Designing a nanobody against a YdaS family helix-turn-helix protein

The target is a YdaS family helix-turn-helix protein, or possibly one domain of it: MNLLEFIKPLDKNALQALATRCDTTPGQLKQVAYGNRRANAALAIALDRETSGVVTCEETRPDIDWAYLRNSPASGETPDASRRPLRRRGERRGEDRRQSERRSGDRRA

The starting binder is a nanobody of 119 residues: QVQLVESGGGLVQAGGTLKLSCAASGSISSITILAWYRQAPGKQRELVASIMSNGSTNYADSVKGRFTISKDNAENTLYLRMNSLKPEDTAVYYCKAIDFSYSDYYHYWGQGTQVTVSS

Here is the predicted structure of the unmutated complex.
């Protein structure tokens, strides 16, 4: 679903609540929805998160290679269980395991 | 707090049908988004279907034409009717409620119900 379709049925209070959650304003959301401004990547991610994937970051920013980012190694608390050689010496390699989807990680819960 | 309880999961043969229910402890009529997610072993949790307060629905491409999301405001229950089930539909299914009210914003997850589709 695109952003315009999503926000059209929202009343003023719901639109304000969404805007606040996305660290933006109702005016900015409307400008992006009508195509007068392009959302930055942070807003695209926030819309995906706060709409629970109804307005995807792929929908908002189709020019960004989200598939590449989702296939990157998990960030944060991942144990260093893999010590295989990187493509370049001394650089953290791209992907090894758990590289498809980043939202939930595969092992927490 | 609003609590969500999923039910209706189980073991079913491929091509079979299941109907999942998500009972809410409070009113769902004004909830902005009600959704079903699923998580297969070793996979990330994914959106399956969603319904907005105005009745607008959205489906993952993998389930379009096979699954139907609906709600019953009088019974405070969200449903997922799953037809033509495939082994790749095997997962724990979760319901989620999201409310964008001006004064309150909250997310609730259910505990999940297991769906197993055998060949």
């Amino acid at each position: 679903m695109n952003l315009l379709e999503f926000i059209k049925p929202l009343d003023k209070n719901a639109l304000q609540a969404l805007a606040t959650r996305c660290d933006t304003t109702p005016g900015q959301l409307k400008q992006v929805a009508y195509g007068n401004r392009r959302a930055n990547a942070a807003l695209a991610i926030a819309l995906d998160r706060e709409t629970s994937g109804v307005v995807t970051c792929e929908e908002t920013r189709p020019d960004i290679d989200w598939a590449y980012l989702r296939n990157s190694p998990a960030s944060g608390e991942t144990p260093d269980a893999s010590r295989r050689p990187l493509r370049r010496r001394g650089e953290r390699r791209g992907e090894d395991r758990r590289q498809s989807e980043r939202r939930s990680g595969d092992r927490r819960a | 707090q609003v609590q969500l309880v999923e039910s209706g999961g189980g073991l079913v043969q491929a091509g079979g049908t299941l109907k999942l229910s998500c009972a809410a402890s409070g009113s769902i009529s004004s909830i902005t988004i009600l959704a079903w997610y699923r998580q297969a072993p070793g996979k990330q949790r994914e959106l399956v279907a969603s319904i907005m307060s105005n009745g607008s629905t959205n489906y993952a491409d993998s389930v379009k034409g096979r699954f139907t999301i609906s709600k019953d405001n009088a019974e405070n229950t969200l449903y997922l009717r799953m037809n033509s089930l495939k082994p790749e539909d095997t997962a724990v299914y979760y319901c989620k409620a999201i409310d964008f009210s001006y004064s309150d914003y909250y997310h609730y997850w259910g505990q999940g119900t297991q769906v197993t589709v055998s060949s």

The site combines a nonpolar patch, including the target's Met1, Phe6, Pro9 and Leu18, with polar neighbors such as Arg21, Glu50 and Ser52. Numbering runs sequentially along each chain rather than following an antibody scheme. All structures and effects on binding described here come from computer prediction, not from laboratory measurement.

At the start, all three binding loops of the nanobody take part. Ile33 in CDR1 rests on target Phe6. In CDR2, Met52 lies against target Met1, Phe6 and Pro9, and Asn54 also meets Pro9. In CDR3, Phe100 contacts target Phe6, Ala14 and Leu18, while Tyr105 lies against target Arg21 and Glu50, hydrogen bonding to the latter. From the framework, Tyr37 hydrogen bonds to the backbone of target Ser52, and Leu47 touches target Gly53.

Would N58H in CDR2 and F100W in CDR3 make the nanobody bind any differently? No, predicted binding is essentially the same, and the starting design stays. Binder Asn58 only grazes target Met1, whereas His58 rests on Val54. The larger Trp100 keeps target Phe6 and Leu18, trades Ala14 for Leu10, Ala17 and Arg21, and hydrogen bonds to the backbone of Glu50. But the binder shifts, parting its Ile33 from target Phe6 and its Met52 from target Met1, which may cancel the gains.

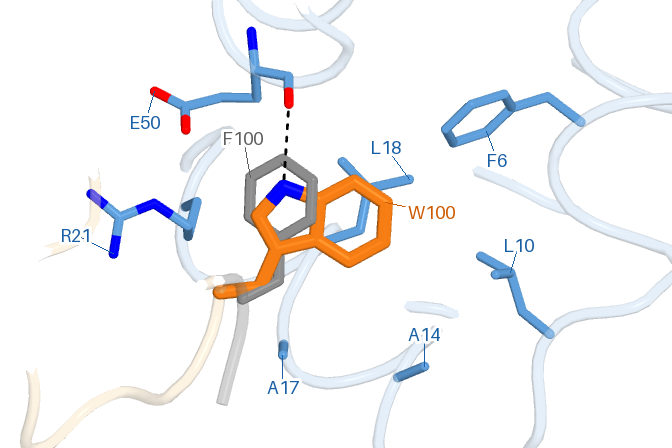
F100W with target Phe6, Leu18, Arg21 and Glu50, showing the old side chain in gray, the new in orange and the target's residues in blue. Throughout, dashed lines are the polar contacts of just the one model drawn; the description keeps to bonds found in a majority of the models.

Should a candidate with I33K and Y102F bind worse than the starting design? Yes, it is predicted to bind far worse. Binder Ile33 sits on target Phe6, while Tyr102 in CDR3 has no steady partner. The candidate cannot be placed reliably on the target, so its contacts are unknown, but a charged lysine against a nonpolar patch is a plausible cause.

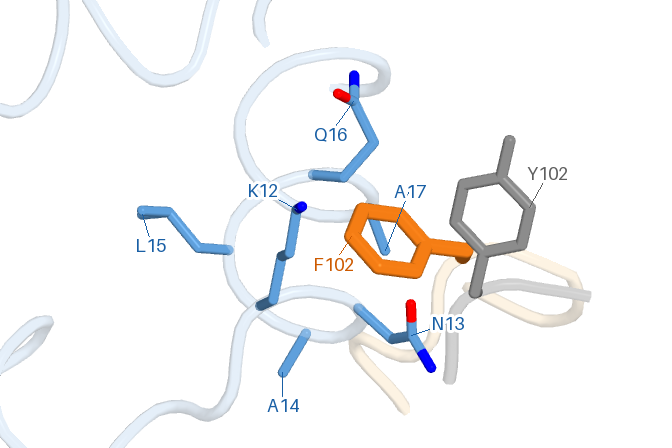
Y102F, overlaid on the earlier pose, with target Lys12 through Ala17.

How is binding affected by S50Y in CDR2, with Y102F and H107L in CDR3? Negatively, according to the prediction. Beforehand, binder Ser50 brushes target Val54, and His107 brushes target Glu50 and Ser52. Afterward, no trustworthy arrangement emerges. Tyrosine may be too bulky for the serine's place, though any of the three substitutions could contribute.

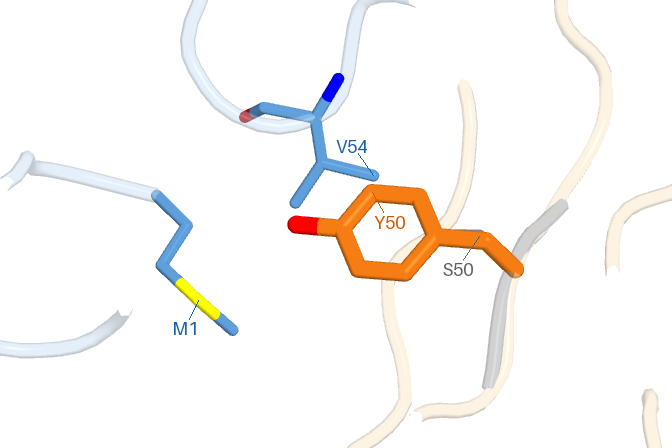
S50Y, overlaid on the earlier pose, with target Met1 and Val54.

Would M52F and H107D change how the nanobody holds the target? Yes, it is predicted to bind more strongly, and this becomes the best design so far. Binder Phe52 keeps the methionine's contacts with target Met1, Phe6 and Pro9 and adds Leu10. The binder shifts, and its Phe100 gains target Ala17. Asp107 gives up the histidine's faint contacts. A broad, rigid ring probably suits the nonpolar patch better than a flexible chain, but the two substitutions are not tested apart, and both carry forward.

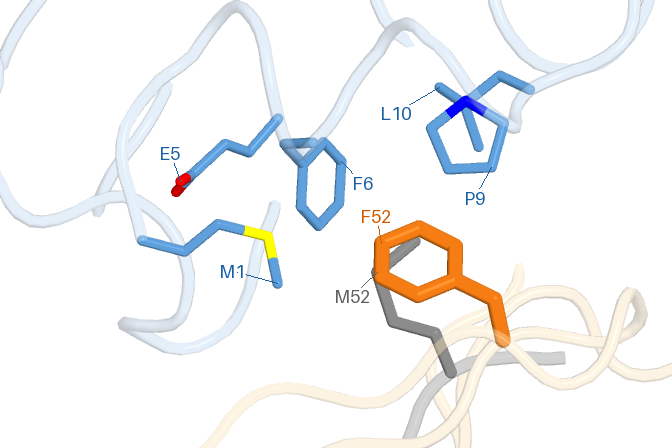
M52F with target Met1, Glu5, Phe6, Pro9 and Leu10.

Should I33V, G55K and Y102S leave binding worse than in the best design so far? Yes, far worse in the prediction. Of these binder positions, 33 rests on target Phe6, 102 grazes target Arg21, and 55 in CDR2 has no lasting contact. No dependable complex results. The shorter valine may cover Phe6 less well, or losing glycine may strain the loop.

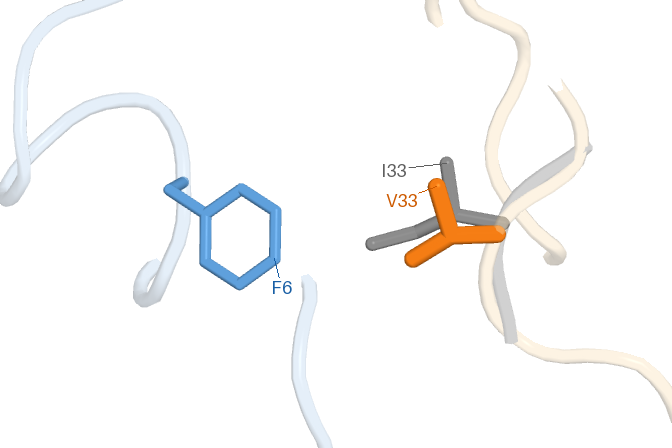
I33V, overlaid on the earlier pose, with target Phe6.

What do I33F, N54D and the CDR3 substitution Y106L do to binding? They are predicted to weaken it. In a shifted pose, binder Phe33 keeps target Phe6 and adds Val54. Position 54 only skims target Pro9 before and after, and position 106 has no steady partner either way. These contacts do not explain the loss.

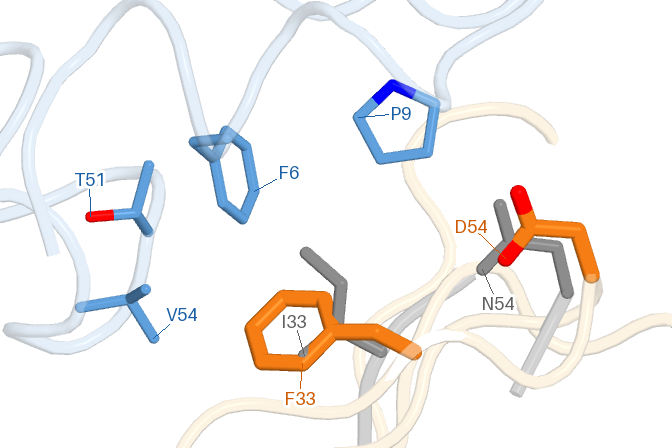
I33F and N54D with target Phe6, Pro9, Thr51 and Val54.

Would S50Y, Y102V and Y106R make any difference? Yes, expected binding is much weaker. Binder Ser50 and Tyr102 lightly touch target Met1 and Arg21 respectively, Tyr106 has no regular contact, and the candidate finds no convincing placement. A second loss involving Tyr50 suggests limited room there, without proving it.

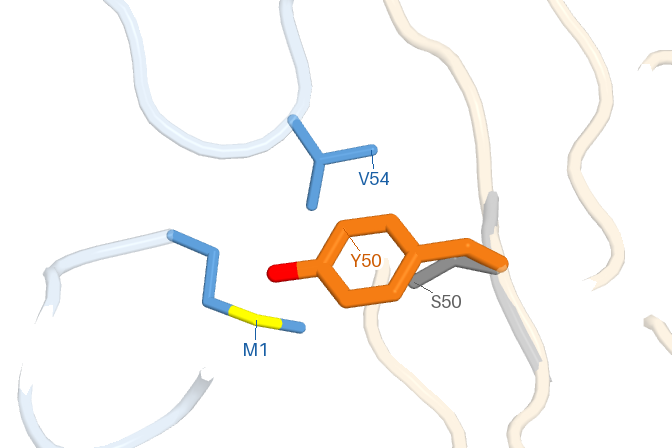
S50Y, placed on the earlier pose, with target Met1 and Val54.

Is a candidate with G55K and the CDR3 substitution S101D likely to bind worse? Yes, it is computed to bind far worse. Neither original binder residue holds the target steadily, and the new arrangement is uncertain, so contacts offer no explanation. New charges or altered loop shapes could matter.

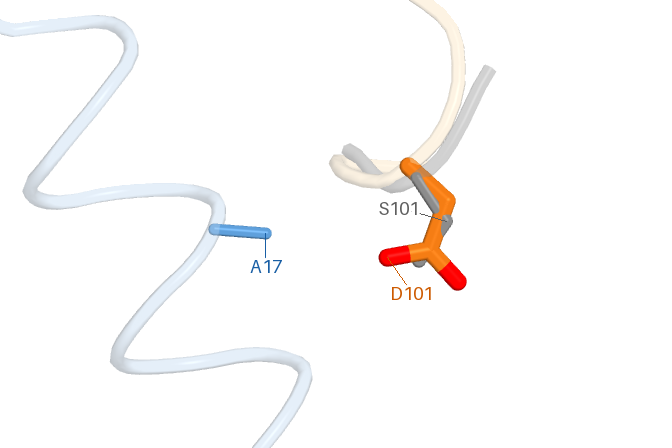
S101D, overlaid on the earlier pose, with target Ala17.

How does binding respond to F52Y, N54E and S101D? It falls sharply in the prediction. Binder Phe52 lies among target Met1, Phe6, Pro9 and Leu10, where a tyrosine hydroxyl might be costly to bury. However, the candidate has no reliable pose, and it also adds two acidic groups, one replacing the asparagine that skims target Pro9, so the hydroxyl cannot be singled out.

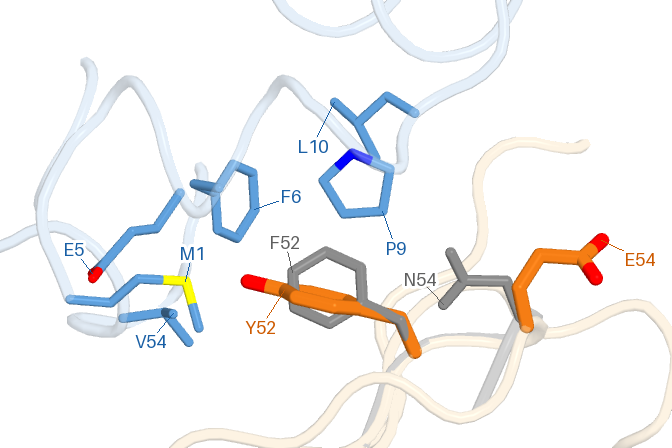
F52Y and N54E, overlaid on the earlier pose, with target Met1, Phe6, Pro9 and Leu10.

Would D99Q and S101D, both in CDR3, alter binding? Yes, it is predicted to be much weaker. Neither original residue has a steady target contact, and no clear complex emerges. They flank binder Phe100, so they may help position its ring. Asp101 has now appeared in three large losses, always with other substitutions.

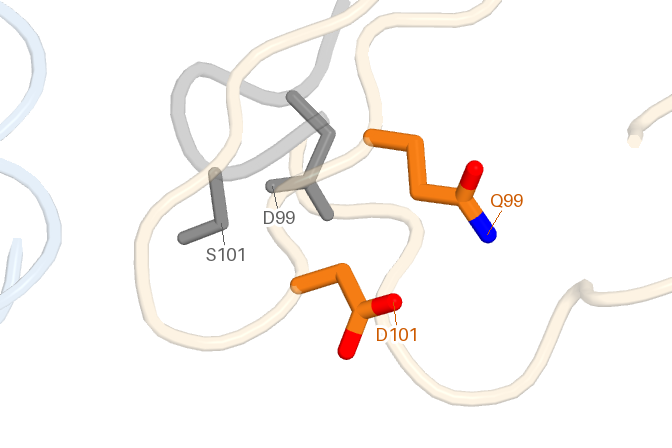
D99Q and S101D, overlaid on the earlier pose, with no target residue close enough to draw.

Should N54D and Y106L bind worse when Ile33 is left alone? Yes, the prediction is again worse than for the best design so far. The binder shifts, and its Asp54 meets target Pro9 more fully than the asparagine does, while position 106 still has no partner. This pair therefore suffices for a loss without I33F. A charge against nonpolar proline may be unfavorable, or Tyr106 may support its own loop.

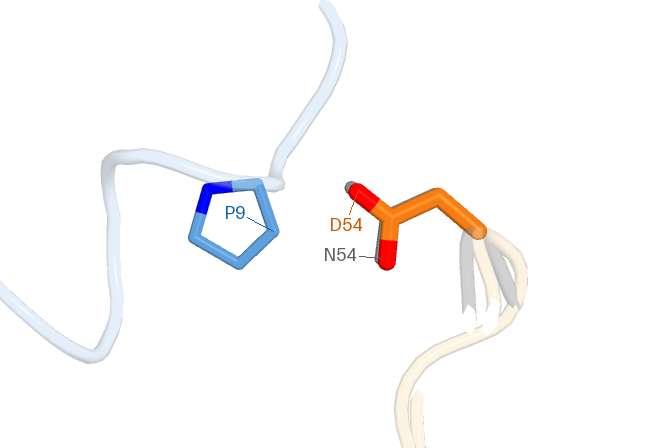
N54D with target Pro9, the old binder laid onto the new pose.

How is binding affected by T32I in CDR1 together with S101V? Very negatively, as modelled. Binder Thr32 just reaches target Leu10, Ser101 has no steady partner, and the candidate cannot be positioned with confidence. Such sparse contacts leave the loss unexplained, but adding nonpolar groups near this site is evidently no guarantee of improvement.

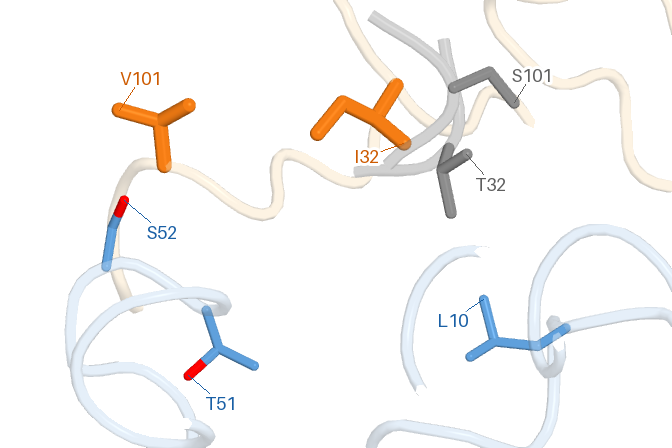
T32I and S101V with target Leu10, Thr51 and Ser52.

Would I98W, F100W and S101T in CDR3 leave binding any different? Yes, far weaker by prediction. Binder Ile98 rests on target Thr51 and Ser52, and Phe100 on target Phe6, Ala17, Leu18 and Arg21. Their replacements have no dependable placement. Since Trp100 is tolerated in the first candidate, crowding from Trp98 or the change at 101 seems a likelier cause, although the surrounding design differs.

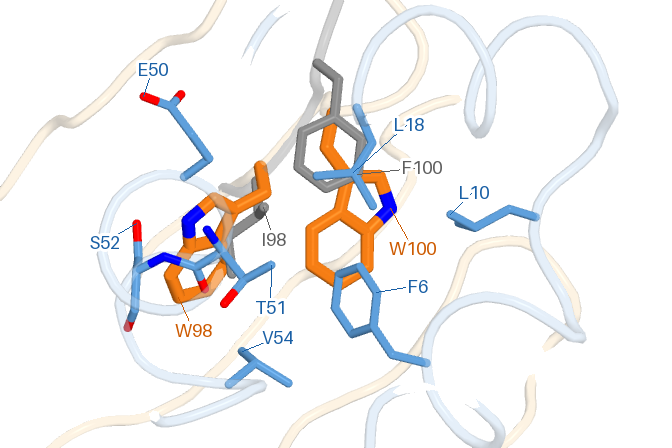
I98W and F100W, overlaid on the earlier pose, with target Phe6, Leu18, Thr51 and Ser52.

Should we expect worse binding from S50R and Y106N? Yes, the computed result is far worse. Binder Ser50 only brushes target Met1, and Tyr106 makes no lasting contact. The new geometry is unresolved, but arginine, like tyrosine, may be too large for position 50. Losing Tyr106 is another possible cause.

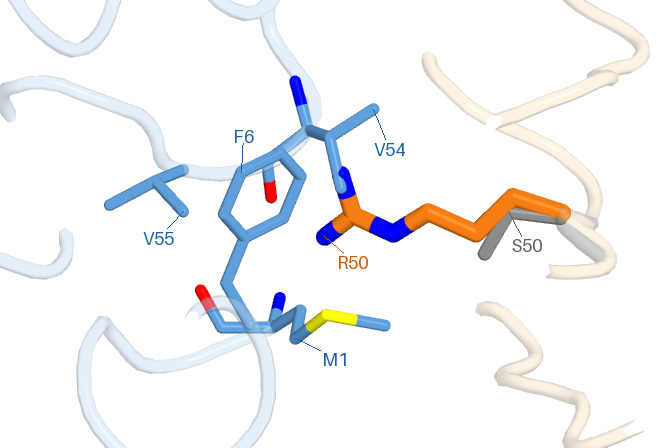
S50R, overlaid on the earlier pose, with target Met1, Phe6, Val54 and Val55.

What happens to binding with T32D and F100H? It is predicted to drop steeply. Histidine puts a smaller, more polar ring where binder Phe100 meets target Phe6, Ala17, Leu18 and Arg21, and aspartate puts a charge where Thr32 grazes target Leu10. Both plausibly mismatch a largely nonpolar surface, though there is no reliable complex to confirm it.

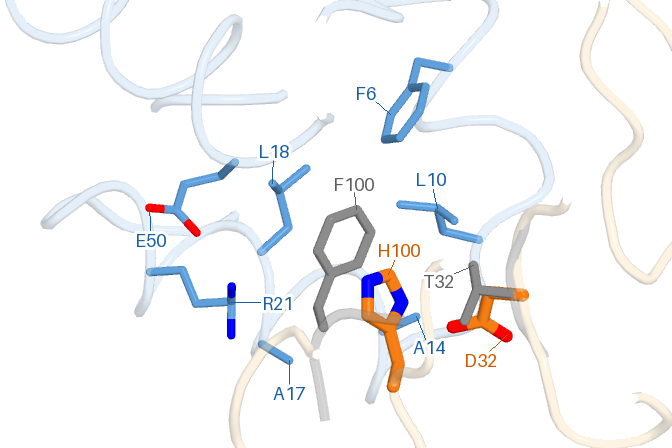
T32D and F100H, overlaid on the earlier pose, with target Phe6, Leu10, Leu18 and Arg21.

Would I31A in CDR1, with Y102S and Y105E, change binding? Yes, it is predicted to be stronger, and all three join the best design so far. Binder positions 31 and 105 have no steady contact before or after, Tyr105 having already lost its starting partners, and position 102 still grazes target Arg21. The pose shifts, however, and the backbone of binder Ser101 gains a hydrogen bond to Arg21. The substitutions may help indirectly by letting CDR3 settle differently. Y102S also appears in an earlier large loss, so a poor combination need not condemn each member.

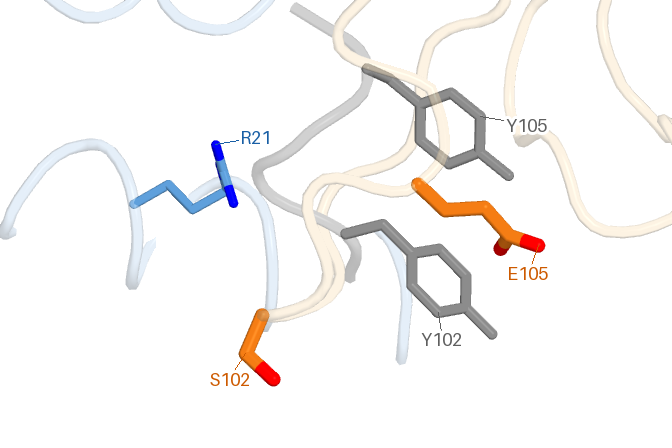
Y102S and Y105E with target Arg21, the old binder laid onto the new pose.

Should a candidate with N58F and I98L bind worse than that design? No, it is predicted to bind better, and both substitutions are kept. Binder Asn58 by now rests on target Met1, and Phe58 keeps that contact and adds Glu5. Leu98 retains target Thr51 but gives up Ser52. As the pose shifts, the backbone of binder Phe100 also hydrogen bonds to target Arg21. The new ring may extend the nonpolar cover, and leucine may ease the loop's fit, but their shares cannot be separated.

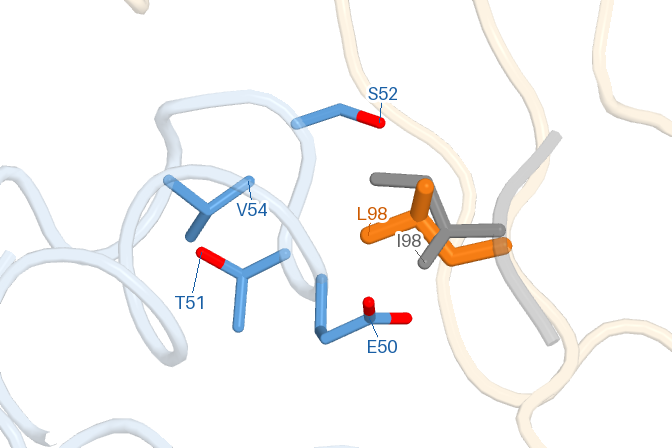
I98L with target Glu50, Thr51, Ser52 and Val54.

How do F100E and D104Y in CDR3 affect binding? They greatly weaken it in the prediction. Binder Asp104 only skims target Arg21, whereas Phe100 lies against Phe6, Ala17, Leu18 and Arg21. No credible pose remains, most plausibly because a charged glutamate cannot replace the ring on that surface.

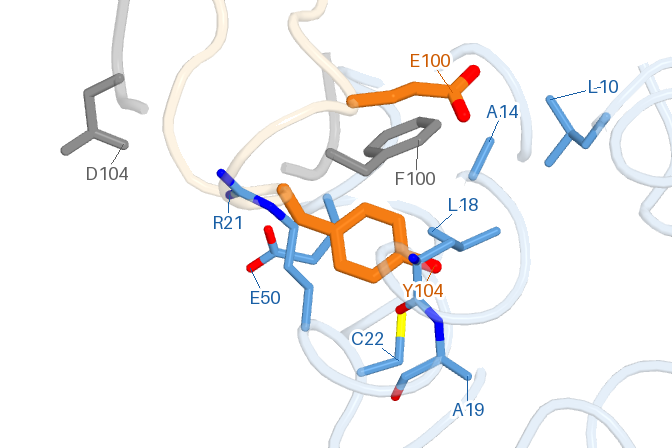
F100E and D104Y, overlaid on the earlier pose, with target Leu10, Leu18, Arg21 and Glu50.

Would I33R and F100T make the nanobody bind differently? Yes, it is expected to bind far more weakly. Binder Ile33 and Phe100 both press on target Phe6, and the candidate has no well-defined placement. Making one charged and the other small and polar probably undoes the nonpolar contact around that ring.

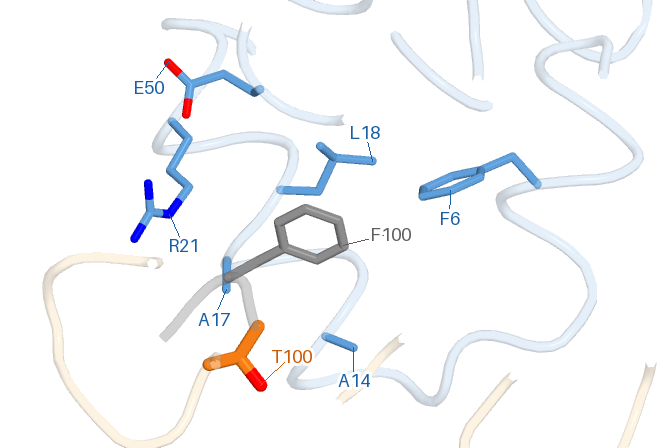
F100T, overlaid on the earlier pose, with target Phe6, Ala17, Leu18 and Arg21.

The best design overall carries I31A, M52F, N58F, I98L, Y102S, Y105E and H107D. It is predicted to bind far better than the starting nanobody, and its interface is modelled with confidence.

Its sequence is: QVQLVESGGGLVQAGGTLKLSCAASGSISSATILAWYRQAPGKQRELVASIFSNGSTFYADSVKGRFTISKDNAENTLYLRMNSLKPEDTAVYYCKALDFSSSDEYDYWGQGTQVTVSS

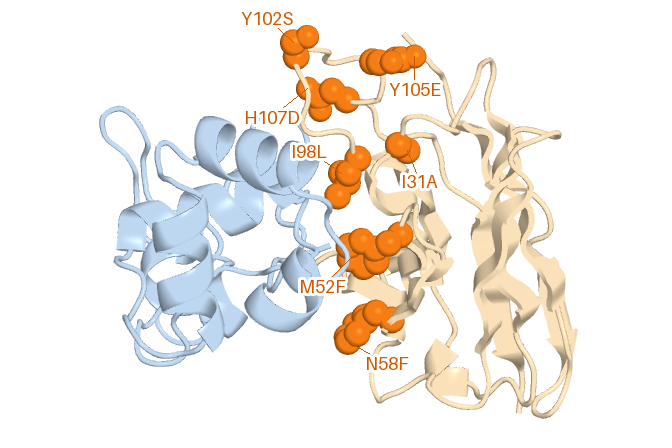
The whole final complex, with the target in pale blue, the binder in pale orange and the side chains that differ from the start as orange spheres.

What, then, does this target want from a binder? The predictions favor nonpolar cover around target Phe6, supplied by binder Ile33 and aromatic rings at 52 and 100. Phe52 also spans target Met1, Pro9 and Leu10, Phe100 reaches target Ala17, Leu18 and Arg21, and a further ring at 58 covers target Met1 and Glu5.

Around that core, they favor a medium-sized aliphatic residue at binder position 98 against target Thr51, and a CDR3 shape that offers the backbone of residues 100 and 101 to target Arg21. Binder Tyr37 hydrogen bonds to the backbone of target Ser52, while binder Lys96, Leu47 and Gln44 rest on target Ser52, Val54 and Arg70 respectively.

The predictions disfavor binders with a positive charge at 33, a polar or charged replacement at 100, a bulky residue at 50 or an acidic one at 54, as well as those that replace Gly55, Ser101 or Tyr106. Because every candidate combines substitutions, these are patterns across designs rather than isolated effects of single residues.